Q: The target is a molybdopterin oxidoreductase from Eubacteriales, with this sequence: MMVQCVCCPVCCRIKIDGEEISGNRCGRGYNYAKSLLQEEDDYVYGKIRIDSLMVSGLPVKTDKKVKKIYHQAILKEIFNLRAKAPINVGDVIKKNILDLGVNIVSQKRILK

The starting design is a 91-residue minibinder: SSSPPEREQIFIVAQQFAPQIEQMIRRRLRQNGLGDVSDDEFEDLVIDVMESLWDYLERNGGFDDLAAIRRFIVRKIEQHVAKFKRRRRRS

The predicted pose of the binder on its target:
Amino acid sequence: MMVQCVCCPVCCRIKIDGEEISGNRCGRGYNYAKSLLQEEDDYVYGKIRIDSLMVSGLPVKTDKKVKKIYHQAILKEIFNLRAKAPINVGDVIKKNILDLGVNIVSQKRILK
Amino acid sequence: SSSPPEREQIFIVAQQFAPQIEQMIRRRLRQNGLGDVSDDEFEDLVIDVMESLWDYLERNGGFDDLAAIRRFIVRKIEQHVAKFKRRRRRS
Repeated sequence: MMVQCVCCPVCCRIKIDGEEISGNRCGRGYNYAKSLLQEEDDYVYGKIRIDSLMVSGLPVKTDKKVKKIYHQAILKEIFNLRAKAPINVGDVIKKNILDLGVNIVSQKRILK
Repeated sequence: SSSPPEREQIFIVAQQFAPQIEQMIRRRLRQNGLGDVSDDEFEDLVIDVMESLWDYLERNGGFDDLAAIRRFIVRKIEQHVAKFKRRRRRS
């Protein structure tokens, strides 16, 4: 699992393999990666490009809480998704993202 | 024309604040007598604050000043909860 460090502008890529952490350039990056292994699951919030007369972005989230180590990978997938109006709150935009048993659902209604 | 560039880093940084935003919204709702809101109403408030945060980070280029980001989040939570409370009137 690869994650981007968010602690400084270098944005180094850190590898997490089970509990093994490598690729960090400083102690802050190591601690960031370690925190992802220890923190509670949470929803992932993102924005999808939408084909709409009204707006260009659709706010979405995962329909289940997921381990923090997956959040960046999910956001990368969300970045590559597209939707088309009309959309209702709760509509499933992507089923079973990354084979995690988790769906991406719309948080807003976009009429056209 | 296309949307402004969507930068993965902006969303990764915003996601770091999601647990704090969730907790702060819950606390503000309770302080305002709104501890009984539905999960859907709570999630609407969370996504509204997250949208505001994404816009803020896009304008300001990321996460250079964490204290400023936290202050922005607090203000947006207060604004959205106050607006929600006004909409939920009693006769």

Where do they meet?

A: The binder's first two helices cover a target strand carrying Tyr45, Gly46 and Lys47. The first also reaches the target helix bearing His71, Leu75 and Lys76, while the second sets acidic side chains against target Lys47, Lys61 and Lys108. All structures and effects on binding here are computed by a model, not measured.

Q: What does F11W+Q15L+E58W do to the binder?

A: It is predicted to bind far worse, with no reliable placement on the target. Binder Gln15 hydrogen-bonds to target His71 and the backbone of Tyr43 and Tyr45, which leucine cannot do. Trp11 also adds bulk where phenylalanine meets target Gly46, Lys47 and Leu75, and Trp58 cannot keep the salt bridge to Lys47. The start remains the working design.

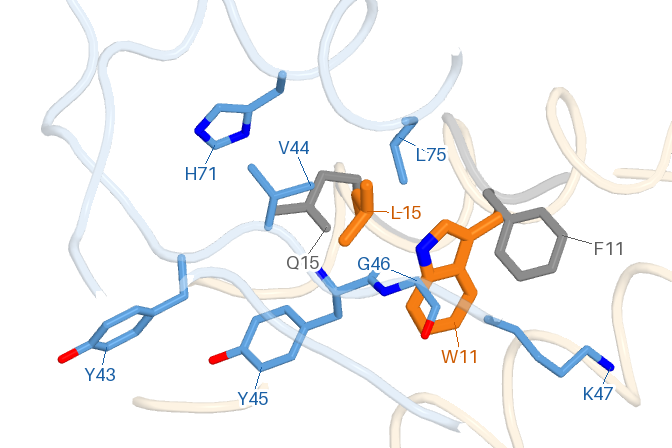
Q15L and F11W laid onto the earlier pose near target Tyr45, His71 and Leu75, with old side chains gray, new ones orange and target residues blue. Here and below, any dashes link polar atoms that lie close in one sampled model; the description keeps to bonds found in a majority of the models.

Q: And E8L+I12Y+D64H?

A: This is predicted to boost binding and becomes the working design. Binder Glu8 lay against target Lys76; leucine adds Leu75 and Phe79. Tyr12 keeps isoleucine's contact with target Gln72 and adds Gln4 and Leu75, while His64, in a binder loop, only grazes the target. Covering more nonpolar surface plausibly helps, though no mutation is isolated.

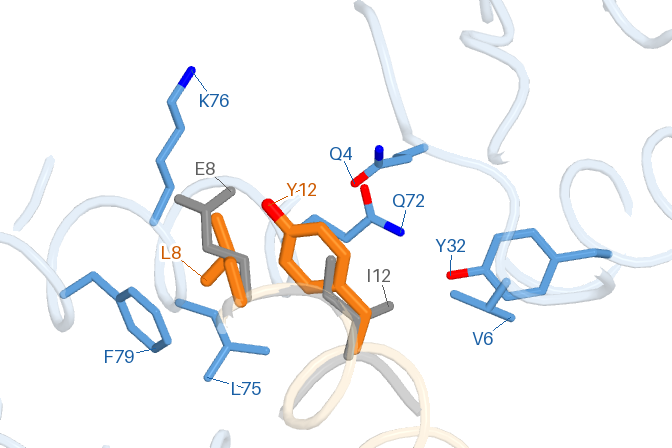
I12Y and E8L with target Gln4, Gln72, Leu75, Lys76 and Phe79.

Q: How does Q9H+Q16H+Q79H fare?

A: It is computed to be strongly unfavorable, leaving the binder's position uncertain, and is dropped. In the working design, Gln9 rests on target Cys11, Gln16 brushes target Val6 and Tyr32, and the binder's Gln79 has no lasting contact. These light contacts do not explain the result.

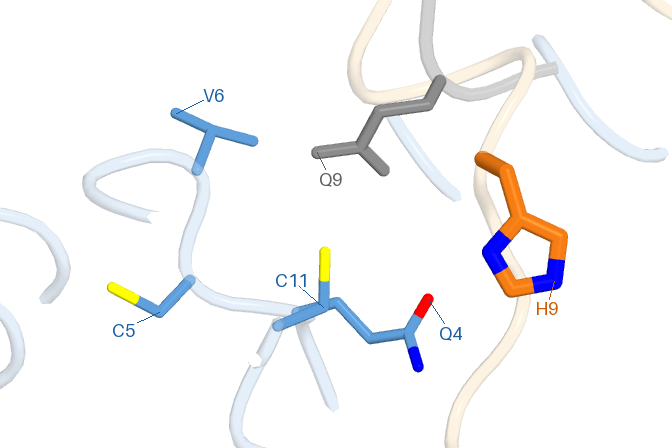
Q9H with target Gln4, Cys5, Val6 and Cys11.

Q: What about D44A+I47V+N60T?

A: Predicted binding is about the same, so the working design stands. Binder Val47 meets target Tyr45, Pro59 and Gln107 as isoleucine did, suggesting that a slightly smaller nonpolar group suffices. Ala44 gives up only a faint touch on target Gln107, and binder position 60 stays off the interface.

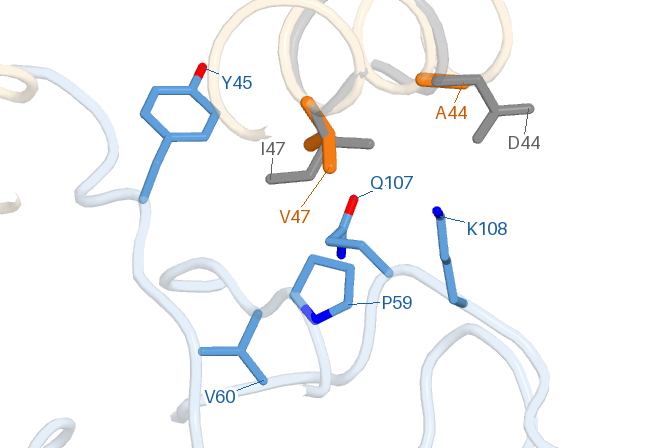
I47V and D44A with target Tyr45, Pro59 and Gln107.

Q: And Q15M+E43W+D44L+D48Q?

A: The variant is predicted to bind much worse, has no dependable pose and is discarded. Methionine cannot reproduce binder Gln15's hydrogen bonds. The second helix also loses acidic groups, including Glu43 beside target Lys61 and Asp48, which pairs with target Lys108. Either kind of loss could matter.

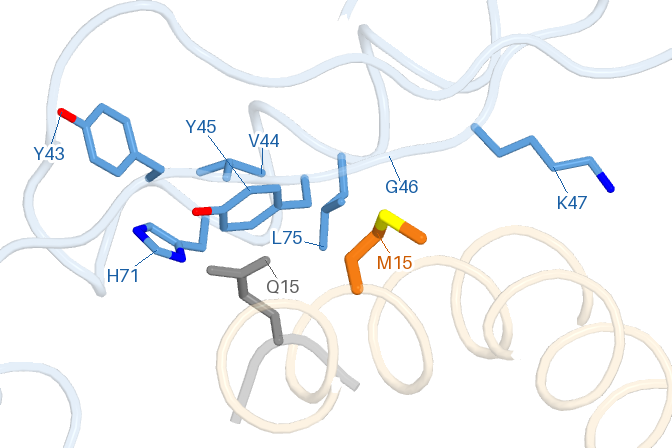
Q15M with target Tyr43, Tyr45, His71 and Leu75.

Q: What comes of V13F+E51K+D55V?

A: It is predicted to diminish binding sharply and is not kept. No clear complex emerges, but Lys51 would put a positive charge where glutamate pairs with target Lys108. Phe13 might also crowd target Val6, which valine already touches. Binder Asp55 only skims target Lys47.

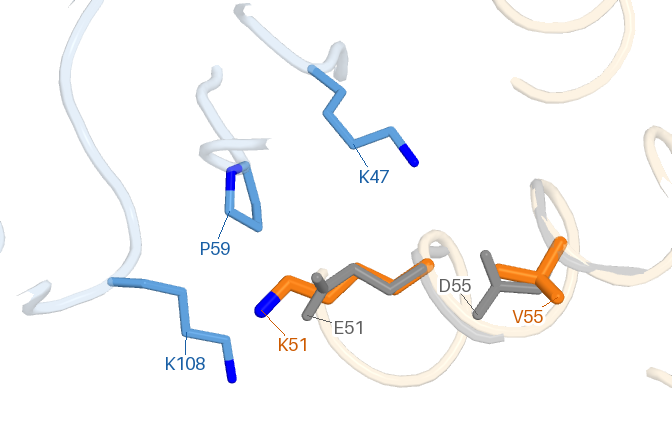
E51K and D55V laid onto the earlier pose, with target Lys47, Pro59 and Lys108.

Q: How about F11L+A18S+E51D?

A: It is computed to be roughly neutral and is not adopted. Binder Leu11 keeps target Leu75 and Phe79 but loses Lys47. Ser18 stays against target Tyr45 and adds a hydrogen bond to Asp42. The shorter Asp51 leaves target Pro59 and Lys108 to pair with Lys47. Gains and losses may cancel.

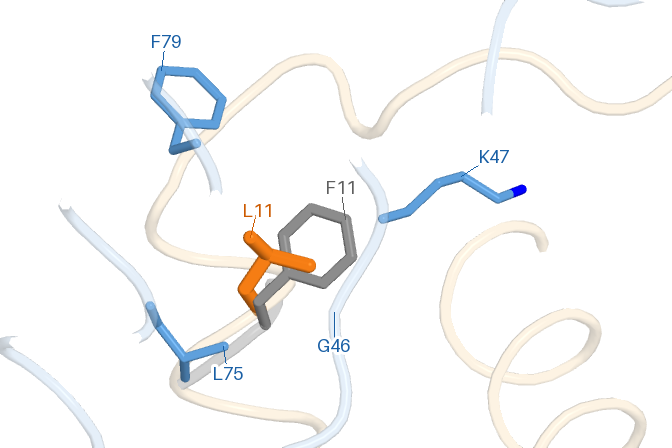
F11L with target Lys47, Leu75 and Phe79.

Q: And Q15M+E43D+E51M+E58L?

A: This is predicted to bind far worse, without a trustworthy pose, and is set aside. Binder position 15 again loses its amide, and Met51 cannot form a salt bridge with target Lys108. Asp43 shortens the side chain beside target Lys61. Glu58 has no steady partner in the working design.

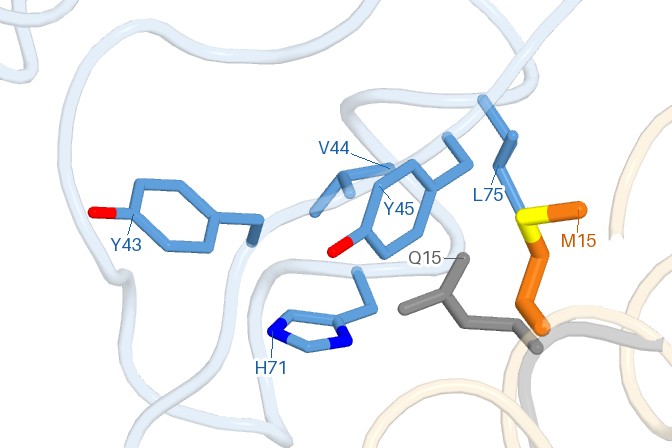
Q15M laid onto the earlier pose, with target Tyr43, Tyr45 and His71.

Q: What does L8W+A18I+D44G do?

A: It is computed to be highly unfavorable and is dropped. Binder Trp8 keeps target Lys76 and Phe79 but trades Leu75 for Gln4 and Gln72. Ile18 still meets target Tyr45, and Gly44 has no partner. Despite new contacts elsewhere, binder Gln15 no longer nestles against target Val44 and His71, and Tyr12 leaves target Gln4. The bulkier residues may shift the first helix.

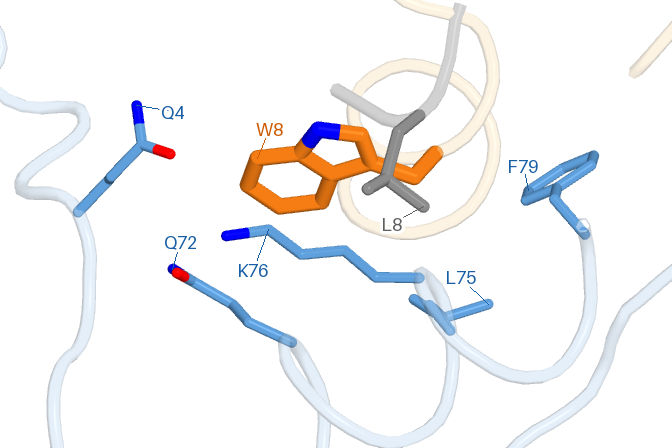
L8W with target Gln4, Gln72, Leu75, Lys76 and Phe79.

Q: And R7I+P19T+E51A?

A: Predicted binding hardly changes, and the working design stays. Binder Ile7 lies on target Phe79 as arginine did. Thr19 hydrogen-bonds to target Asp42 and Lys68, which proline merely grazed. Ala51 loses target Pro59 and Lys108, but binder Asp44 takes up a salt bridge to that lysine, perhaps compensating.

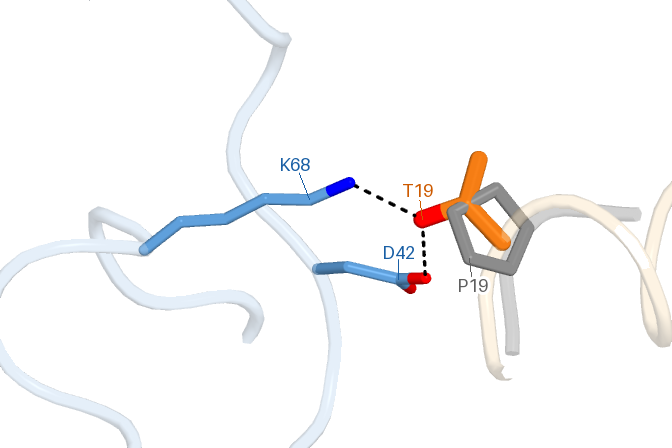
P19T with target Asp42 and Lys68.

Q: How does R7W+V46W+W54Y fare?

A: It is predicted to diminish binding greatly, with no settled pose, and is not kept. Binder Val46 sits against target Tyr45, where tryptophan may not fit. Tyr54 offers a smaller ring than the tryptophan spanning target Tyr45, Gly46 and Lys47, and Trp7 adds bulk beside target Phe79.

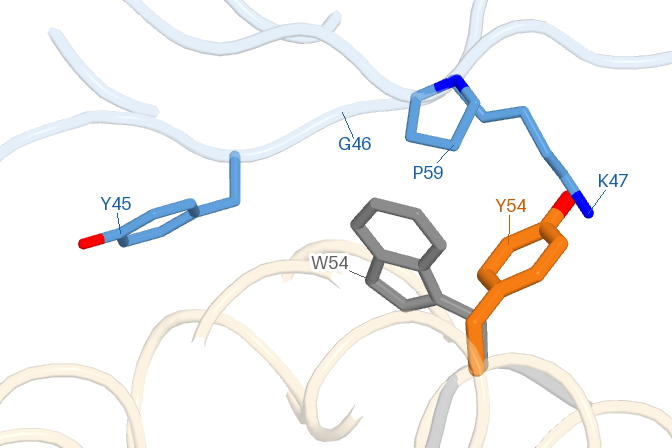
W54Y laid onto the earlier pose, with target Tyr45, Gly46 and Lys47.

Q: What about R7K+F11I+A18G+V46I?

A: The variant is predicted to bind much worse, cannot be placed reliably and is discarded. Binder Ala18 and Val46 both touch target Tyr45; glycine removes one side chain and isoleucine enlarges the other. Ile11 branches near the backbone and may suit target Leu75 less than phenylalanine or leucine. Lys7 keeps the charge beside target Phe79. The cause is unresolved.

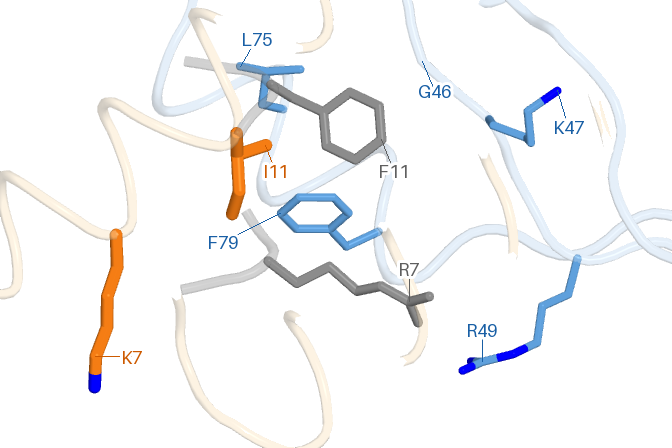
F11I and R7K with target Lys47, Leu75 and Phe79.

Q: And P4V+V13L+Q15H+E51N?

A: This is computed to be very unfavorable, yields no clear pose and is dropped. Histidine is polar, but its rigid ring may miss the target backbone that binder Gln15 reaches. Asn51 removes the charge facing target Lys108, Leu13 adds bulk against target Val6, and Val4 replaces a proline that skims target Phe79.

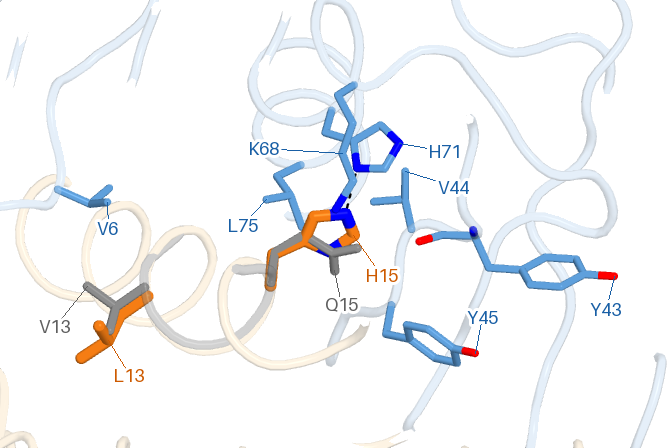
Q15H and V13L with target Val6, Tyr43, Tyr45 and His71.

Q: What comes of Q9H+I47V+N60T?

A: It is predicted to bind about equally well and is not adopted. Binder His9 adds target Val6 to Cys11, Val47 keeps target Tyr45 and Gln107 but loses Pro59, and Thr60 has no partner. Q9H alone therefore seems unlikely to explain the earlier loss with three histidines.

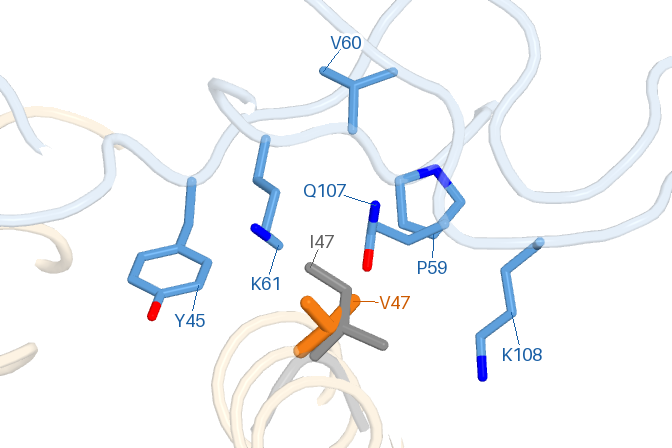
I47V with target Tyr45, Pro59 and Gln107.

Q: How about Q15L+A18S+D55G+E58R?

A: It is predicted to diminish binding severely, with no dependable placement, and is set aside. A18S was tolerated earlier, so suspicion falls more on losing binder Gln15's hydrogen bonds. Gly55 may also loosen the second helix, and Arg58 could repel target Lys47.

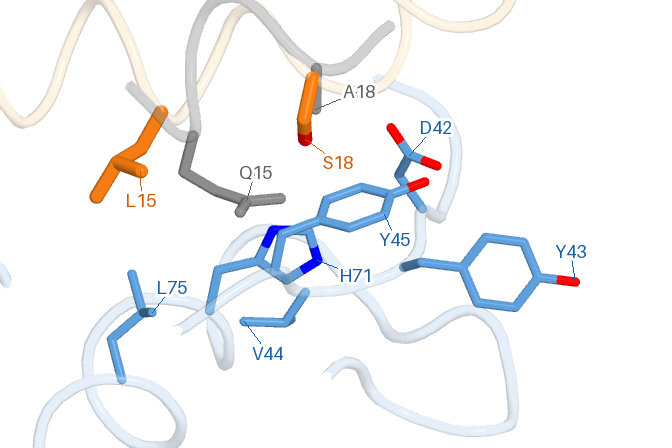
Q15L and A18S laid onto the earlier pose, with target Asp42, Tyr45 and His71.

Q: And D48Q+E51I+H64V?

A: This is predicted to bind far worse, lacks a reliable pose and is not kept. Binder Asp48 and Glu51 both pair with target Lys108. Losing Glu51 was tolerated earlier, so removing both may be the problem, although Val64 also alters a loop that brushes the target.

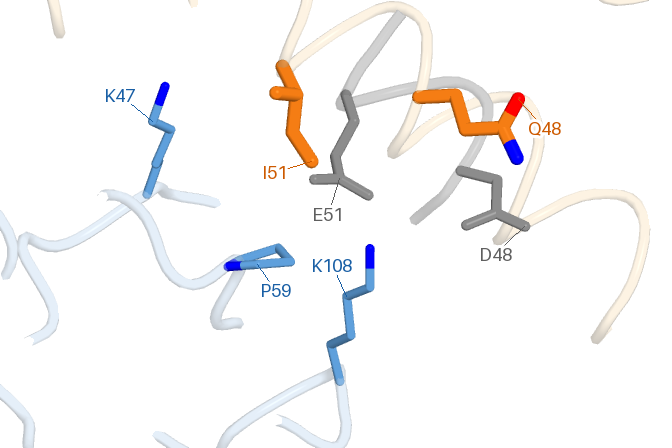
E51I and D48Q with target Lys47, Pro59 and Lys108.

Q: What does A18D+V46I+I47G do?

A: It is computed to be strongly unfavorable, leaves the pose uncertain and is discarded. All three binder positions touch target Tyr45. Gly47 removes a side chain that also meets target Pro59 and Gln107, Ile46 adds bulk, and Asp18 would bring negative charge near target Asp42.

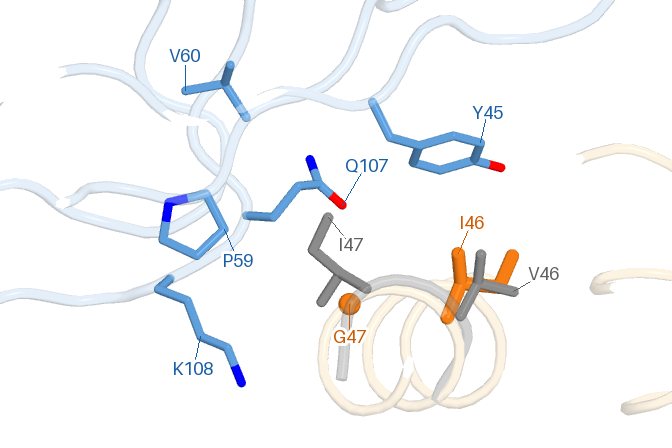
I47G and V46I laid onto the earlier pose, with target Tyr45, Pro59 and Gln107.

Q: And R7E+I47V+E51A?

A: The variant is predicted to bind much worse, with no clear placement, and is dropped. I47V and E51A each appeared in neutral variants. That points to an acid at binder position 7, beside target Phe79, or to weakening both contacts with target Pro59 at once.

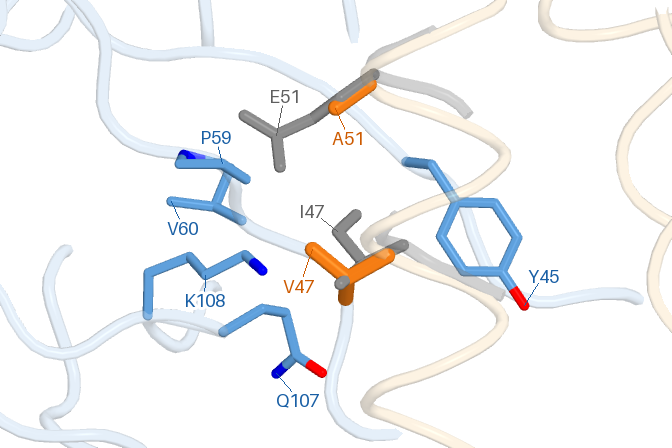
I47V and E51A laid onto the earlier pose, with target Tyr45, Pro59 and Lys108.

Q: How does S2L+Q16H+P19G+L45V fare?

A: It is predicted to bind better and becomes the working design. Binder His16 settles against target Val6 and Tyr32, which glutamine only brushed. Gly19 makes a backbone hydrogen bond to target Asp42, plausibly because it has the amide hydrogen that proline lacks. Binder Leu2 and Val45 have no steady contacts. Elsewhere, binder Gln9 gains a hydrogen bond to target Gln4, and Leu8 loses target Leu75. The credit cannot be divided.

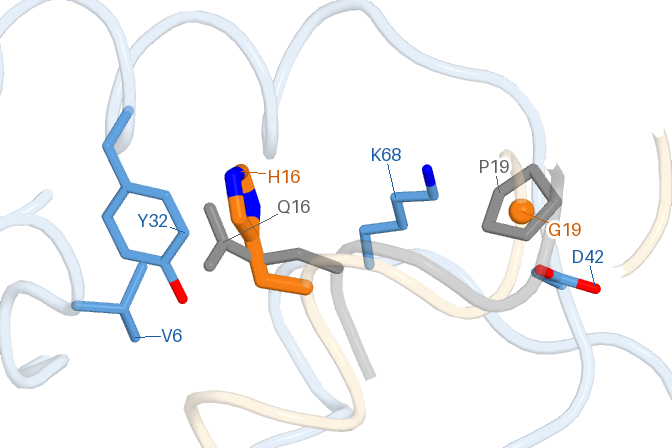
Q16H and P19G with target Val6, Tyr32 and Asp42.

Q: Which design is best overall?

A: That one, carrying S2L+E8L+I12Y+Q16H+P19G+L45V+D64H. It is predicted to bind far better than the start, with a confidently modelled interface. Its sequence is: SLSPPERLQIFYVAQHFAGQIEQMIRRRLRQNGLGDVSDDEFEDVVIDVMESLWDYLERNGGFHDLAAIRRFIVRKIEQHVAKFKRRRRRS

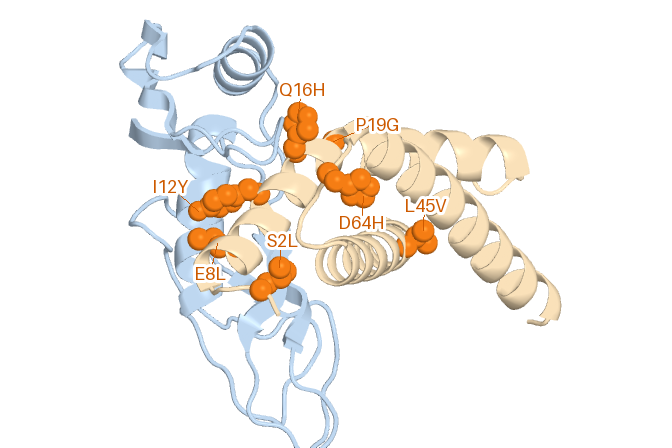
The final complex, with the target pale blue, the binder pale orange and side chains that differ from the start as orange spheres.

Q: What does this target want from a binder?

A: The predictions favor glutamine at binder position 15, hydrogen-bonded to target His71 and the backbone of Tyr43 and Tyr45. Every variant replacing it is predicted to bind far worse, though always alongside other mutations. They also favor surrounding target Tyr45 with a small residue at binder position 18, nonpolar Val46, Ile47 or Val47, and Met50, plus the broad ring of Trp54.

Along the binder's first helix, they favor Leu8, phenylalanine or leucine at 11, and Tyr12 over the target's Leu75 and Phe79 patch. His16 against target Val6 and Tyr32, and Gly19 bonding to target Asp42, are favored as part of a set. Target Lys108 appears to want an acidic partner, supplied by binder Asp48 and Glu51.

The predictions argue against stripping both those acids or putting lysine at 51. Tryptophan at 8, 11 or 46, glycine at 18 or 47, and an acid at 7 or 18 also look best avoided, though each appears only in combination.